The site on this NRDE family protein posed a mixed chemical problem: a binder had to cover a tyrosine and the hydrophobic end of the chain while also satisfying the charged side chains and exposed backbone groups around them.

Target sequence: MCTVSFYQDHEKVIITSNRDEKIHRPLAEMPQFENLNGKKIAFPKDPQAGGTWFAVDEYGAAFVLLNGAATPHTPSPPYRKSRGLILLDLASATDFEEAWYQIDLNQIEPFTVIVFQKNKLLENRWNGREKTCVNLDPFSPTIWSSSTLYAPEIIQQRKEWFHDFLNQNQYNLEAKKLIDFHTTTQRNDTENGLIIKRNNLTQTKNVTQFVYHSTEFTLLHLDLINGKREALTHSML

Starting binder, an 80-residue helical miniprotein: MSASSRLRRAIARRYARPLYRRAKRHLPRARAIARGGGTRDEVERRILALIFPKARGASQAMIDAMWDVFLEQVRRLRKQ

Structure prediction before any mutation:
């Protein structure tokens, strides 16, 4: 929920997410399909709130949450509903763009949702006052970092690290290379590297990766705390 | 209900049965098209051209709805 990268080439789509969370928050449950509002959705479950940060539907659409909008906010609790449950509401809708337009986000904490659906890449933000939706070029690889955990200059540094990584690989990536980027880049920087451990408060707990190829997808979940990993595979044909 | 949901339901009511029969007949070739590579959009369009040739030149909204209804029929075939 704190770092997301998107990559597409002429054969595959790869979306990778690092979740930074409070040390005491329970470990996520491994991904499995659930039937939500008549639609099958696979996601790692946050057992505390019952929601997620990374959802994939049975049609191969992906919905990935980051805390915060474009700029930092001052928390103003209480909030009406967790952002992870909002993500599942949006992912279970038939058409994300219509659901985004219609959804009431009053008293919802600011967030960003990256959506890949119907071959479009959408950046969607709620800043506490207004919603935005930006259509991005899916052939321009992109990385996002949560404005709640990373200062603007650090967010820019992370984009530069990703750009250098893309160039080093000549913009030709396999899923494993993106896992390596998400787990090894600036590893010794426990405050602002891709893997963080900030005193006794916050640490990177897991990496989740969606890979779509040849009308099939995988959803990999790598738990960095207990070392367990599982992959859910779904064939649409 | 959204416009895309209404379109998908209309496509399902009219075309689910023909799409089911075409999916049953052509699924192996649809899978071969998928293995042949290409972007997600290109592969979907090639498979739809095989499964439902009358959709050639259809709007993107129609293509999206037909693809979703086609996938529903494939899931029904796999459950039998």
């Amino acid at each position: 929920m704190c770092t997301v990268s998107f990559y597409q080439d002429h054969e595959k789509v790869i979306i990778t997410s690092n979740r930074d969370e409070k040390i005491h928050r329970p470990l996520a449950e491994m991904p499995q399909f659930e039937n939500l509002n008549g639609k099958k959705i696979a996601f790692p479950k946050d057992p505390q709130a019952g929601g997620t940060w990374f959802a994939v539907d049975e049609y191969g659409a992906a919905f990935v949450l980051l805390n915060g909008a474009a700029t930092p906010h001052t928390p103003s609790p209480p909030y009406r509903k967790s952002r992870g449950l909002i993500l599942l509401d949006l992912a279970s809708a038939t058409d994300f763009e219509e659901a985004w337009y219609q959804i009431d986000l009053n008293q919802i904490e600011p967030f960003t949702v990256i959506v890949f659906q119907k071959n479009k890449l959408l950046e969607n933000r709620w800043n506490g006052r207004e919603k935005t939706c930006v259509n991005l070029d899916p052939f321009s690889p992109t990385i996002w970092s949560s404005s709640t955990l990373y200062a603007p200059e650090i967010i820019q540094q992370r984009k530069e690290w990703f750009h250098d990584f893309l160039n080093q690989n000549q913009y030709n990536l396999e899923a494993k290379k993106l896992i390596d980027f998400h787990t090894t880049t600036q590893r010794n920087d426990t405050e602002n590297g891709l893997i963080i451990k900030r005193n006794n408060l916050t640490q990177t707990k897991n990496v989740t990766q969606f890979v779509y190829h040849s009308t099939e997808f995988t959803l990999l979940h790598l738990d960095l705390i207990n070392g367990k990993r599982e992959a859910l595979t779904h064939s649409m044909l | 209900m959204s416009a895309s949901s209404r379109l998908r339901r209309a496509i399902a009511r009219r075309y689910a049965r023909p799409l089911y029969r075409r999916a049953k007949r052509h699924l192996p070739r649809a899978r071969a098209i998928a293995r042949g590579g290409g972007t997600r959009d290109e592969v979907e369009r090639r498979i739809l051209a095989l499964i439902f040739p009358k959709a050639r030149g259809a709007s993107q909204a129609m293509i999206d709805a037909m693809w979703d209804v086609f996938l529903e029929q494939v899931r029904r075939l796999r459950k039998q």

All structures and binding effects described here came from computation, and none was measured.

In the starting complex, binder L27, F70 and V74 gathered around the target's terminal L237, and binder L71 lay against target Y59 and M236. Binder R31, R40 and R78 hydrogen-bonded to the target's backbone. A script made each mutant by substituting residues in the incumbent, the best binder up to that point.

The first mutant carried A3->V and S5->R at the start of helix 1. A3 had no lasting contact, and S5 only grazed target T94. The pair was predicted to benefit binding relative to the starting design. R5 remained just as peripheral, but binder S2, S4 and the V3 backbone gained hydrogen bonds to target E98. The helix tip, with its free backbone amides, had probably settled against the carboxylate, though neither substitution could be credited alone. Both were carried forward.

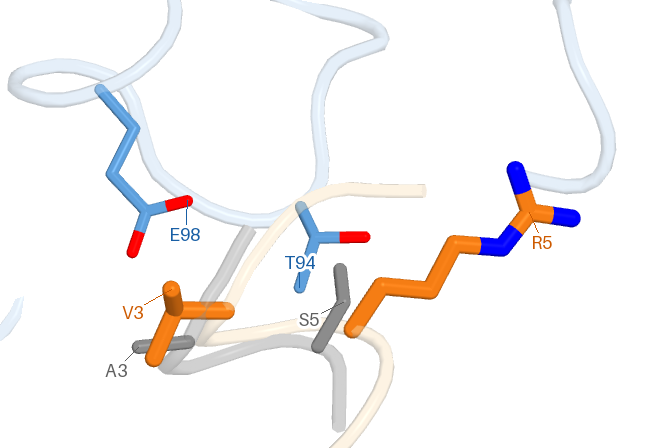
A3->V and S5->R are shown with target T94 and E98, old side chains in gray, new ones in orange and target residues in blue. Here and below, any dashes link polar atoms that lie close in one sampled model; the text goes by what most predictions agree on, which may be fewer bonds.

E44->K in helix 2 came with D68->L in helix 3. E44 had hydrogen-bonded to target N119, while D68 had rested on target Y59 and formed a salt bridge with target K118. Swapped into the incumbent, the changes severely impaired predicted binding. K44 hardly reached N119, L68 kept only the tyrosine contact, and binder V3 and S4 lost their bonds to target E98. Removing acids near a target lysine was plausibly unfavorable.

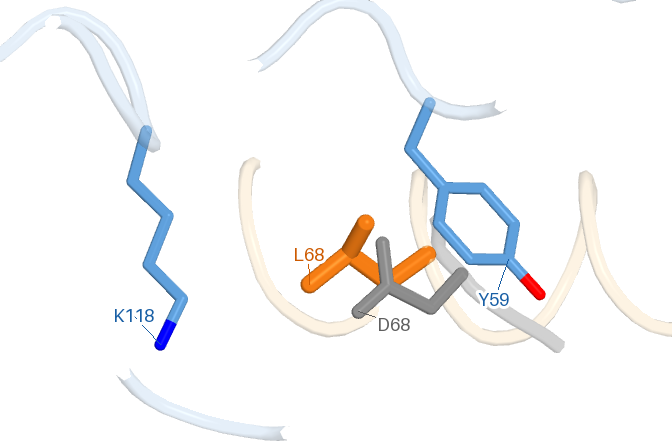
D68->L is shown beside target Y59 and K118.

The next mutant combined S4->Y and I47->E. S4 had touched target D95 and bonded to target E98, and I47, in helix 2, had brushed target T215 and L237. Scoring suggested far poorer binding. No reliable pose emerged, so crowding at the helix tip and an acid near hydrophobic surface were only possible explanations.

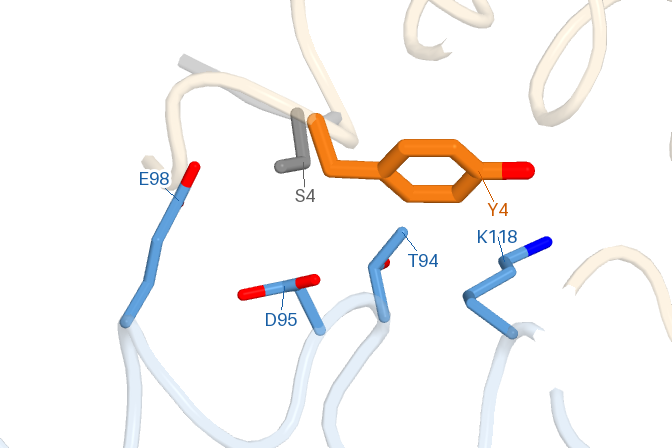
S4->Y is overlaid on the incumbent's pose near target T94, D95, E98 and K118.

T39->S and R40->I changed the entry to helix 2. T39 had paired backbones with target H10 and touched target F139. R40 had bonded to the backbone of target Y59 and G60 while lying against target Y212. Our model estimated that the pair greatly diminished binding. It could not place the mutant with confidence, perhaps because an isoleucine side chain cannot donate arginine's hydrogen bonds.

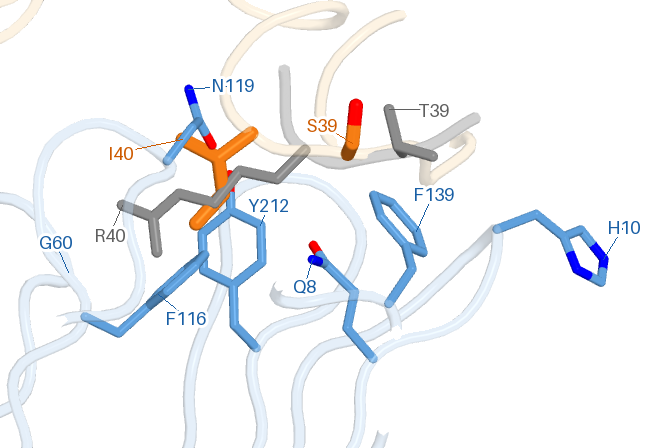
T39->S and R40->I are overlaid on the incumbent's pose near target H10, G60, F139 and Y212.

In helix 1, R8->E and R31->K replaced arginines that had bonded to target Y59 and the target L237 backbone, respectively. The pair was judged likely to be highly detrimental to binding. The complex was too uncertain to inspect, but either the charge reversal or lysine's more limited hydrogen bonding could have contributed.

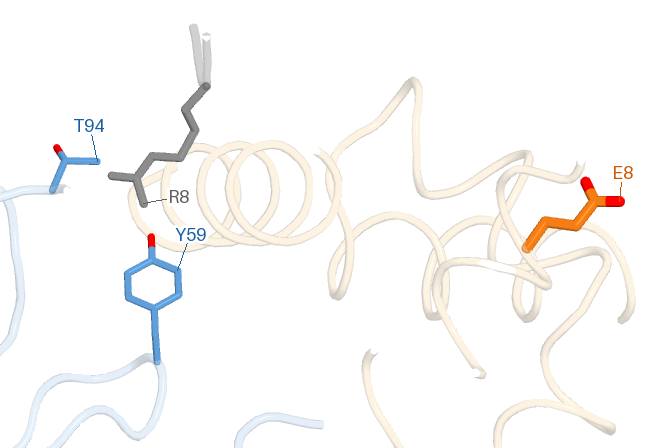
R8->E is overlaid on the incumbent's pose beside target Y59 and T94.

S4->I and L71->T altered the serine bonded to target E98 and the helix 3 leucine seated on target Y59 and M236. Introduced into the incumbent, they sharply weakened modelled binding. I4 made no stable contact, its neighbors released E98, and T71 touched only M236. A side chain unable to hydrogen-bond at position 4 and a smaller, more polar one at 71 both seemed poorly matched to their partners.

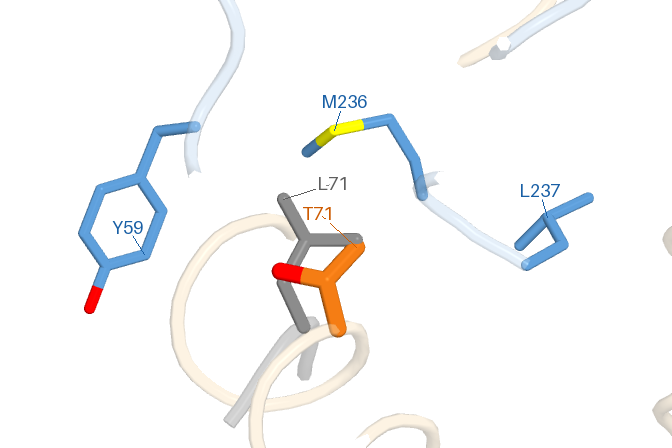
L71->T is shown with target Y59, M236 and L237.

R40->I appeared again, now with R75->Q. R40 had held the backbone of target Y59 and G60, and R75, in helix 3, had formed a salt bridge with target E58 and a hydrogen bond with target Y59. Scoring pointed to much poorer binding, and no dependable pose was found. Losing charged hydrogen-bond donors was a plausible cause, though the share of each was unknown.

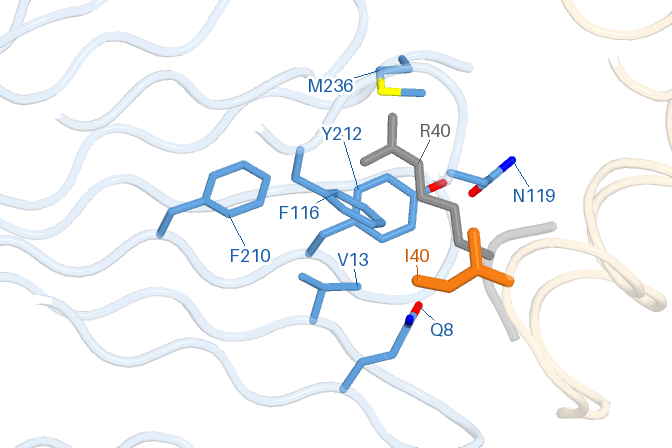
R40->I is overlaid on the incumbent's pose near target Q8, F116, N119, F210 and Y212.

R40->Y and L71->G replaced that same backbone-binding arginine and the leucine on target Y59 and M236. The model estimated a large loss of binding and left the binder's placement unresolved. Tyrosine probably could not reproduce arginine's bonds, while glycine offered no side chain for packing and may have loosened helix 3.

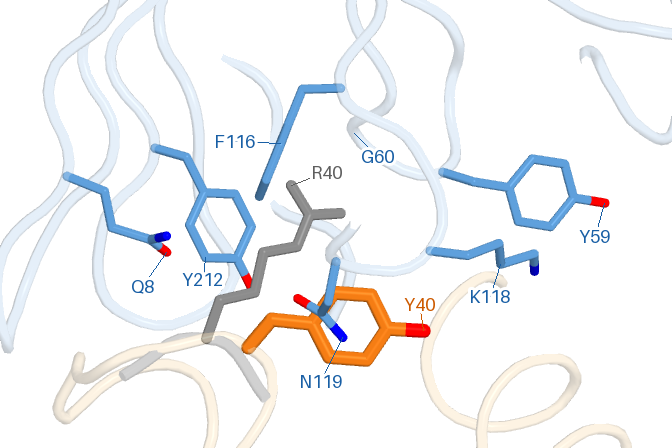
R40->Y is overlaid on the incumbent's pose near target Y59, G60, F116, N119 and Y212.

Another mutant joined V3->S to E44->R. The V3 backbone had bonded to target E98, and E44 to target N119. Relative to the incumbent, the pair was expected to be very harmful to binding. The binder shifted, R44 bonded to target Y212, and the helix tip let go of E98. Binder R8 also ended up close to target K118, where like charges may have repelled.

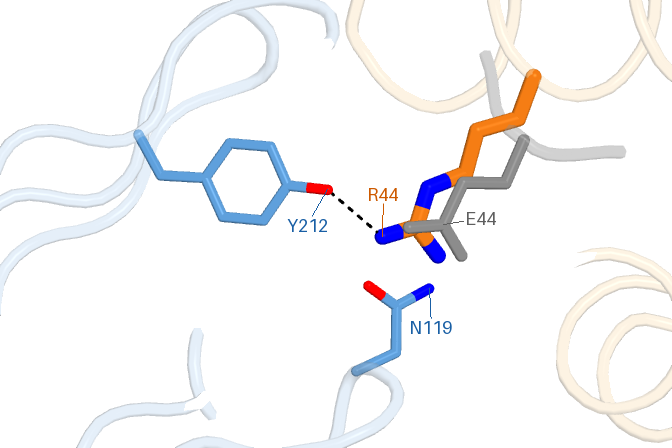
E44->R is shown with target N119 and Y212.

E44->S was next paired with R78->Q. E44 had bonded to target N119, while R78, late in helix 3, had bonded to the target S235 backbone and leaned on target L237. Swapped in, the changes strongly impaired computed binding. There was no trustworthy pose to explain this, although the shorter, neutral side chains may have failed to reach those partners.

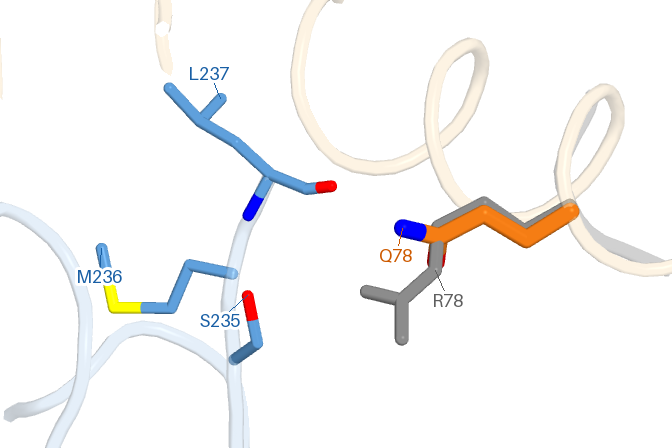
R78->Q is overlaid on the incumbent's pose beside target S235, M236 and L237.

D68->Y and V74->I both fell in helix 3, where D68 had engaged target Y59 and K118 and V74 had touched target L237. Scoring suggested poorer binding. Y68 and I74 kept the packing contacts, but the K118 salt bridge was gone and the binder moved. Its tip traded hydrogen bonds to target E98 for a salt bridge from binder R5 and a bond between binder S2 and target D95. Added bulk may have forced the rearrangement.

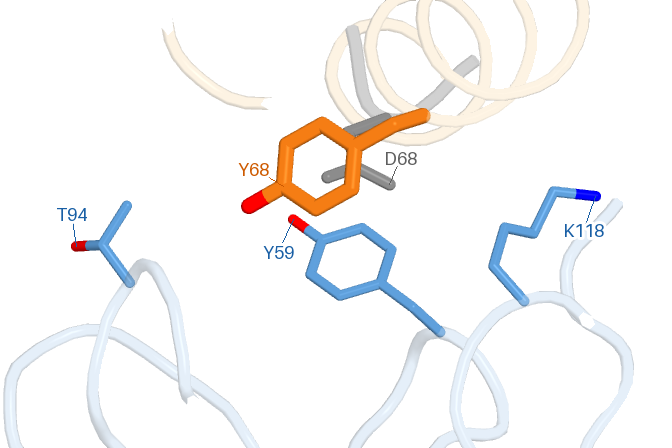
D68->Y is shown with target Y59, T94 and K118.

L71->R and E72->N changed adjacent residues, the first packed against target Y59 and M236 and the second hydrogen-bonded to Y59. Our model estimated that binding fell steeply, and it gave no convincing complex. Placing a charge on that hydrophobic patch was a likely liability, though shortening residue 72 could also have mattered.

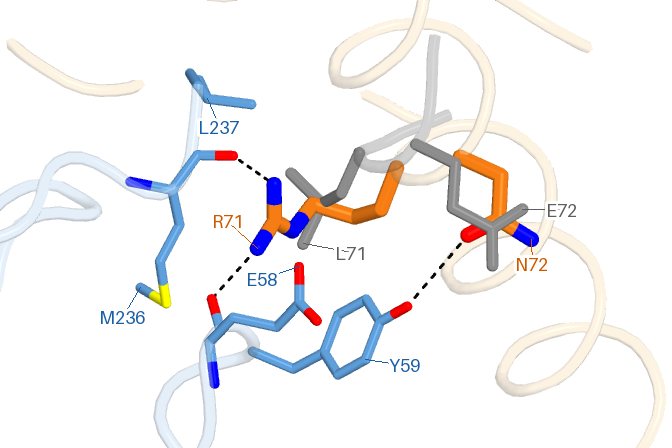
L71->R and E72->N are shown with target E58, Y59, M236 and L237.

V3->T and L71->F replaced the valine whose backbone met target E98 and the leucine covering target Y59 and M236. The pair was predicted to be strongly detrimental to binding. F71 kept both partners and added target L237, yet binder residues 2 to 4 lost their bonds to E98. The extra packing apparently did not compensate, and the contacts did not reveal which substitution dislodged the tip.

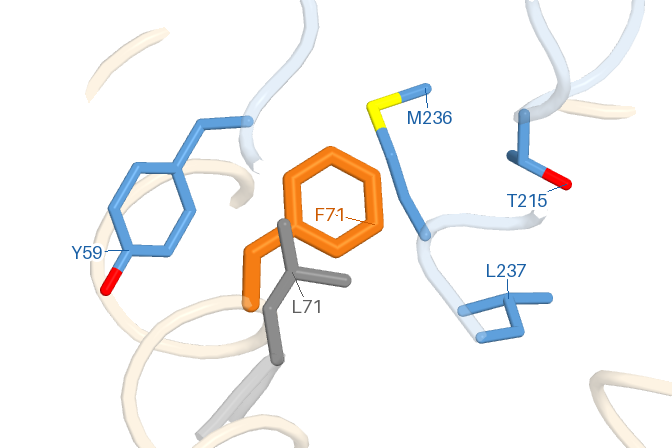
L71->F is shown with target Y59, T215, M236 and L237.

D41->E came with L71->I. D41, in helix 2, had touched and hydrogen-bonded to target N119, and L71 had sat on target Y59 and M236. Swapped into the incumbent, the changes boosted predicted binding. E41 still touched N119 but without the hydrogen bond, and I71 kept leucine's partners. Binder W67 now packed against target M236, and binder E72 against target Y59. A differently branched side chain of the same size may have seated helix 3 better, though its effect was not separated from that of E41. This mutant became the incumbent.

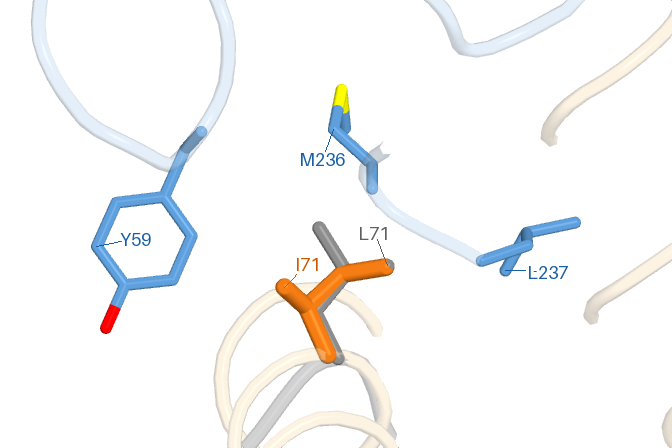
L71->I is shown with target Y59, M236 and L237.

On that background, E41->Y and R75->P replaced the glutamate touching target N119 and the arginine paired with target E58. Scoring indicated far weaker binding. In a shifted pose, Y41 lay against target F139 and P75 against target Y59, while the E58 salt bridge and bonds to target E98 disappeared. Proline probably distorted helix 3 as well as removing the charge.

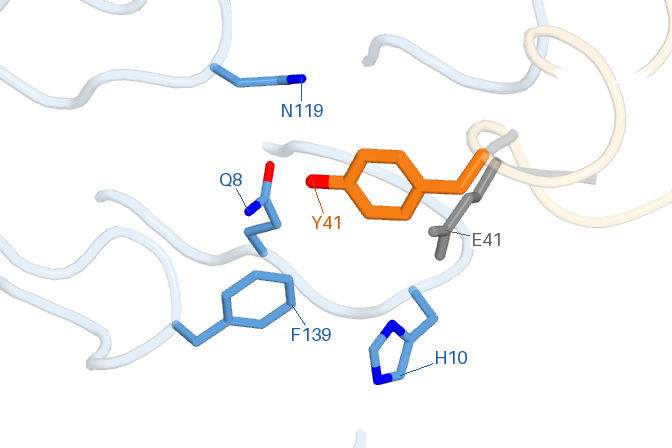
E41->Y is shown near target Q8, H10, N119 and F139, with the incumbent laid onto the mutant's pose.

V43->N and D64->Y altered a helix 2 valine that had only skimmed target T215 and a helix 3 aspartate resting against target K118. The model estimated that they greatly reduced binding. N43 bonded to target S214 and Y64 touched target K118 and N119, but the binder moved and its S2 and S4 lost their bonds to target E98. The new local contacts seemed to come at the expense of the overall fit.

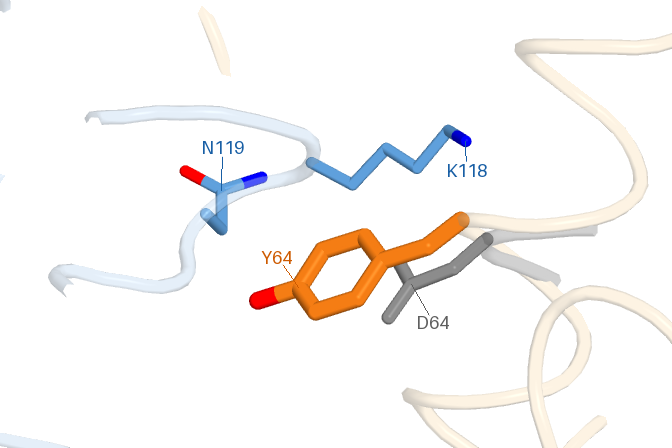
D64->Y is shown near target K118 and N119, with the incumbent laid onto the mutant's pose.

The best design overall carried A3->V, S5->R, D41->E and L71->I. It was predicted to bind better than the start, with a confidently modelled interface.

Final binder sequence: MSVSRRLRRAIARRYARPLYRRAKRHLPRARAIARGGGTREEVERRILALIFPKARGASQAMIDAMWDVFIEQVRRLRKQ

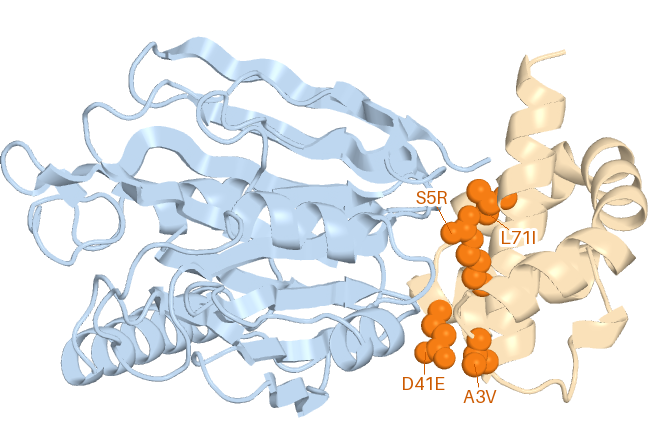
The whole final complex is shown with the target in pale blue, the binder in pale orange and the side chains that differ from the start as orange spheres.

Because substitutions came in pairs, the preferences at single positions remained inferences. The predictions favored a medium-sized aliphatic residue at binder position 71, isoleucine or leucine, against target Y59 and M236, with binder W67 nearby and binder L27, F70 and V74 around target L237. They also favored a helix 1 tip with valine at 3 and serine at 4, hydrogen-bonded to target E98. Every losing mutant that could be placed had given up some of those bonds.

Around this core, the preferred binder kept arginines at 31, 40 and 78 for the target's backbone, at 8 for target Y59 and at 75 for target E58. It kept acids at 41, 44, 64 and 68, near target K118 and N119, and at 72 beside target Y59. The predictions disfavored mutants that removed those charges, enlarged residue 4, put glycine or proline into helix 3, or made position 71 polar, charged or aromatic, even when new contacts appeared.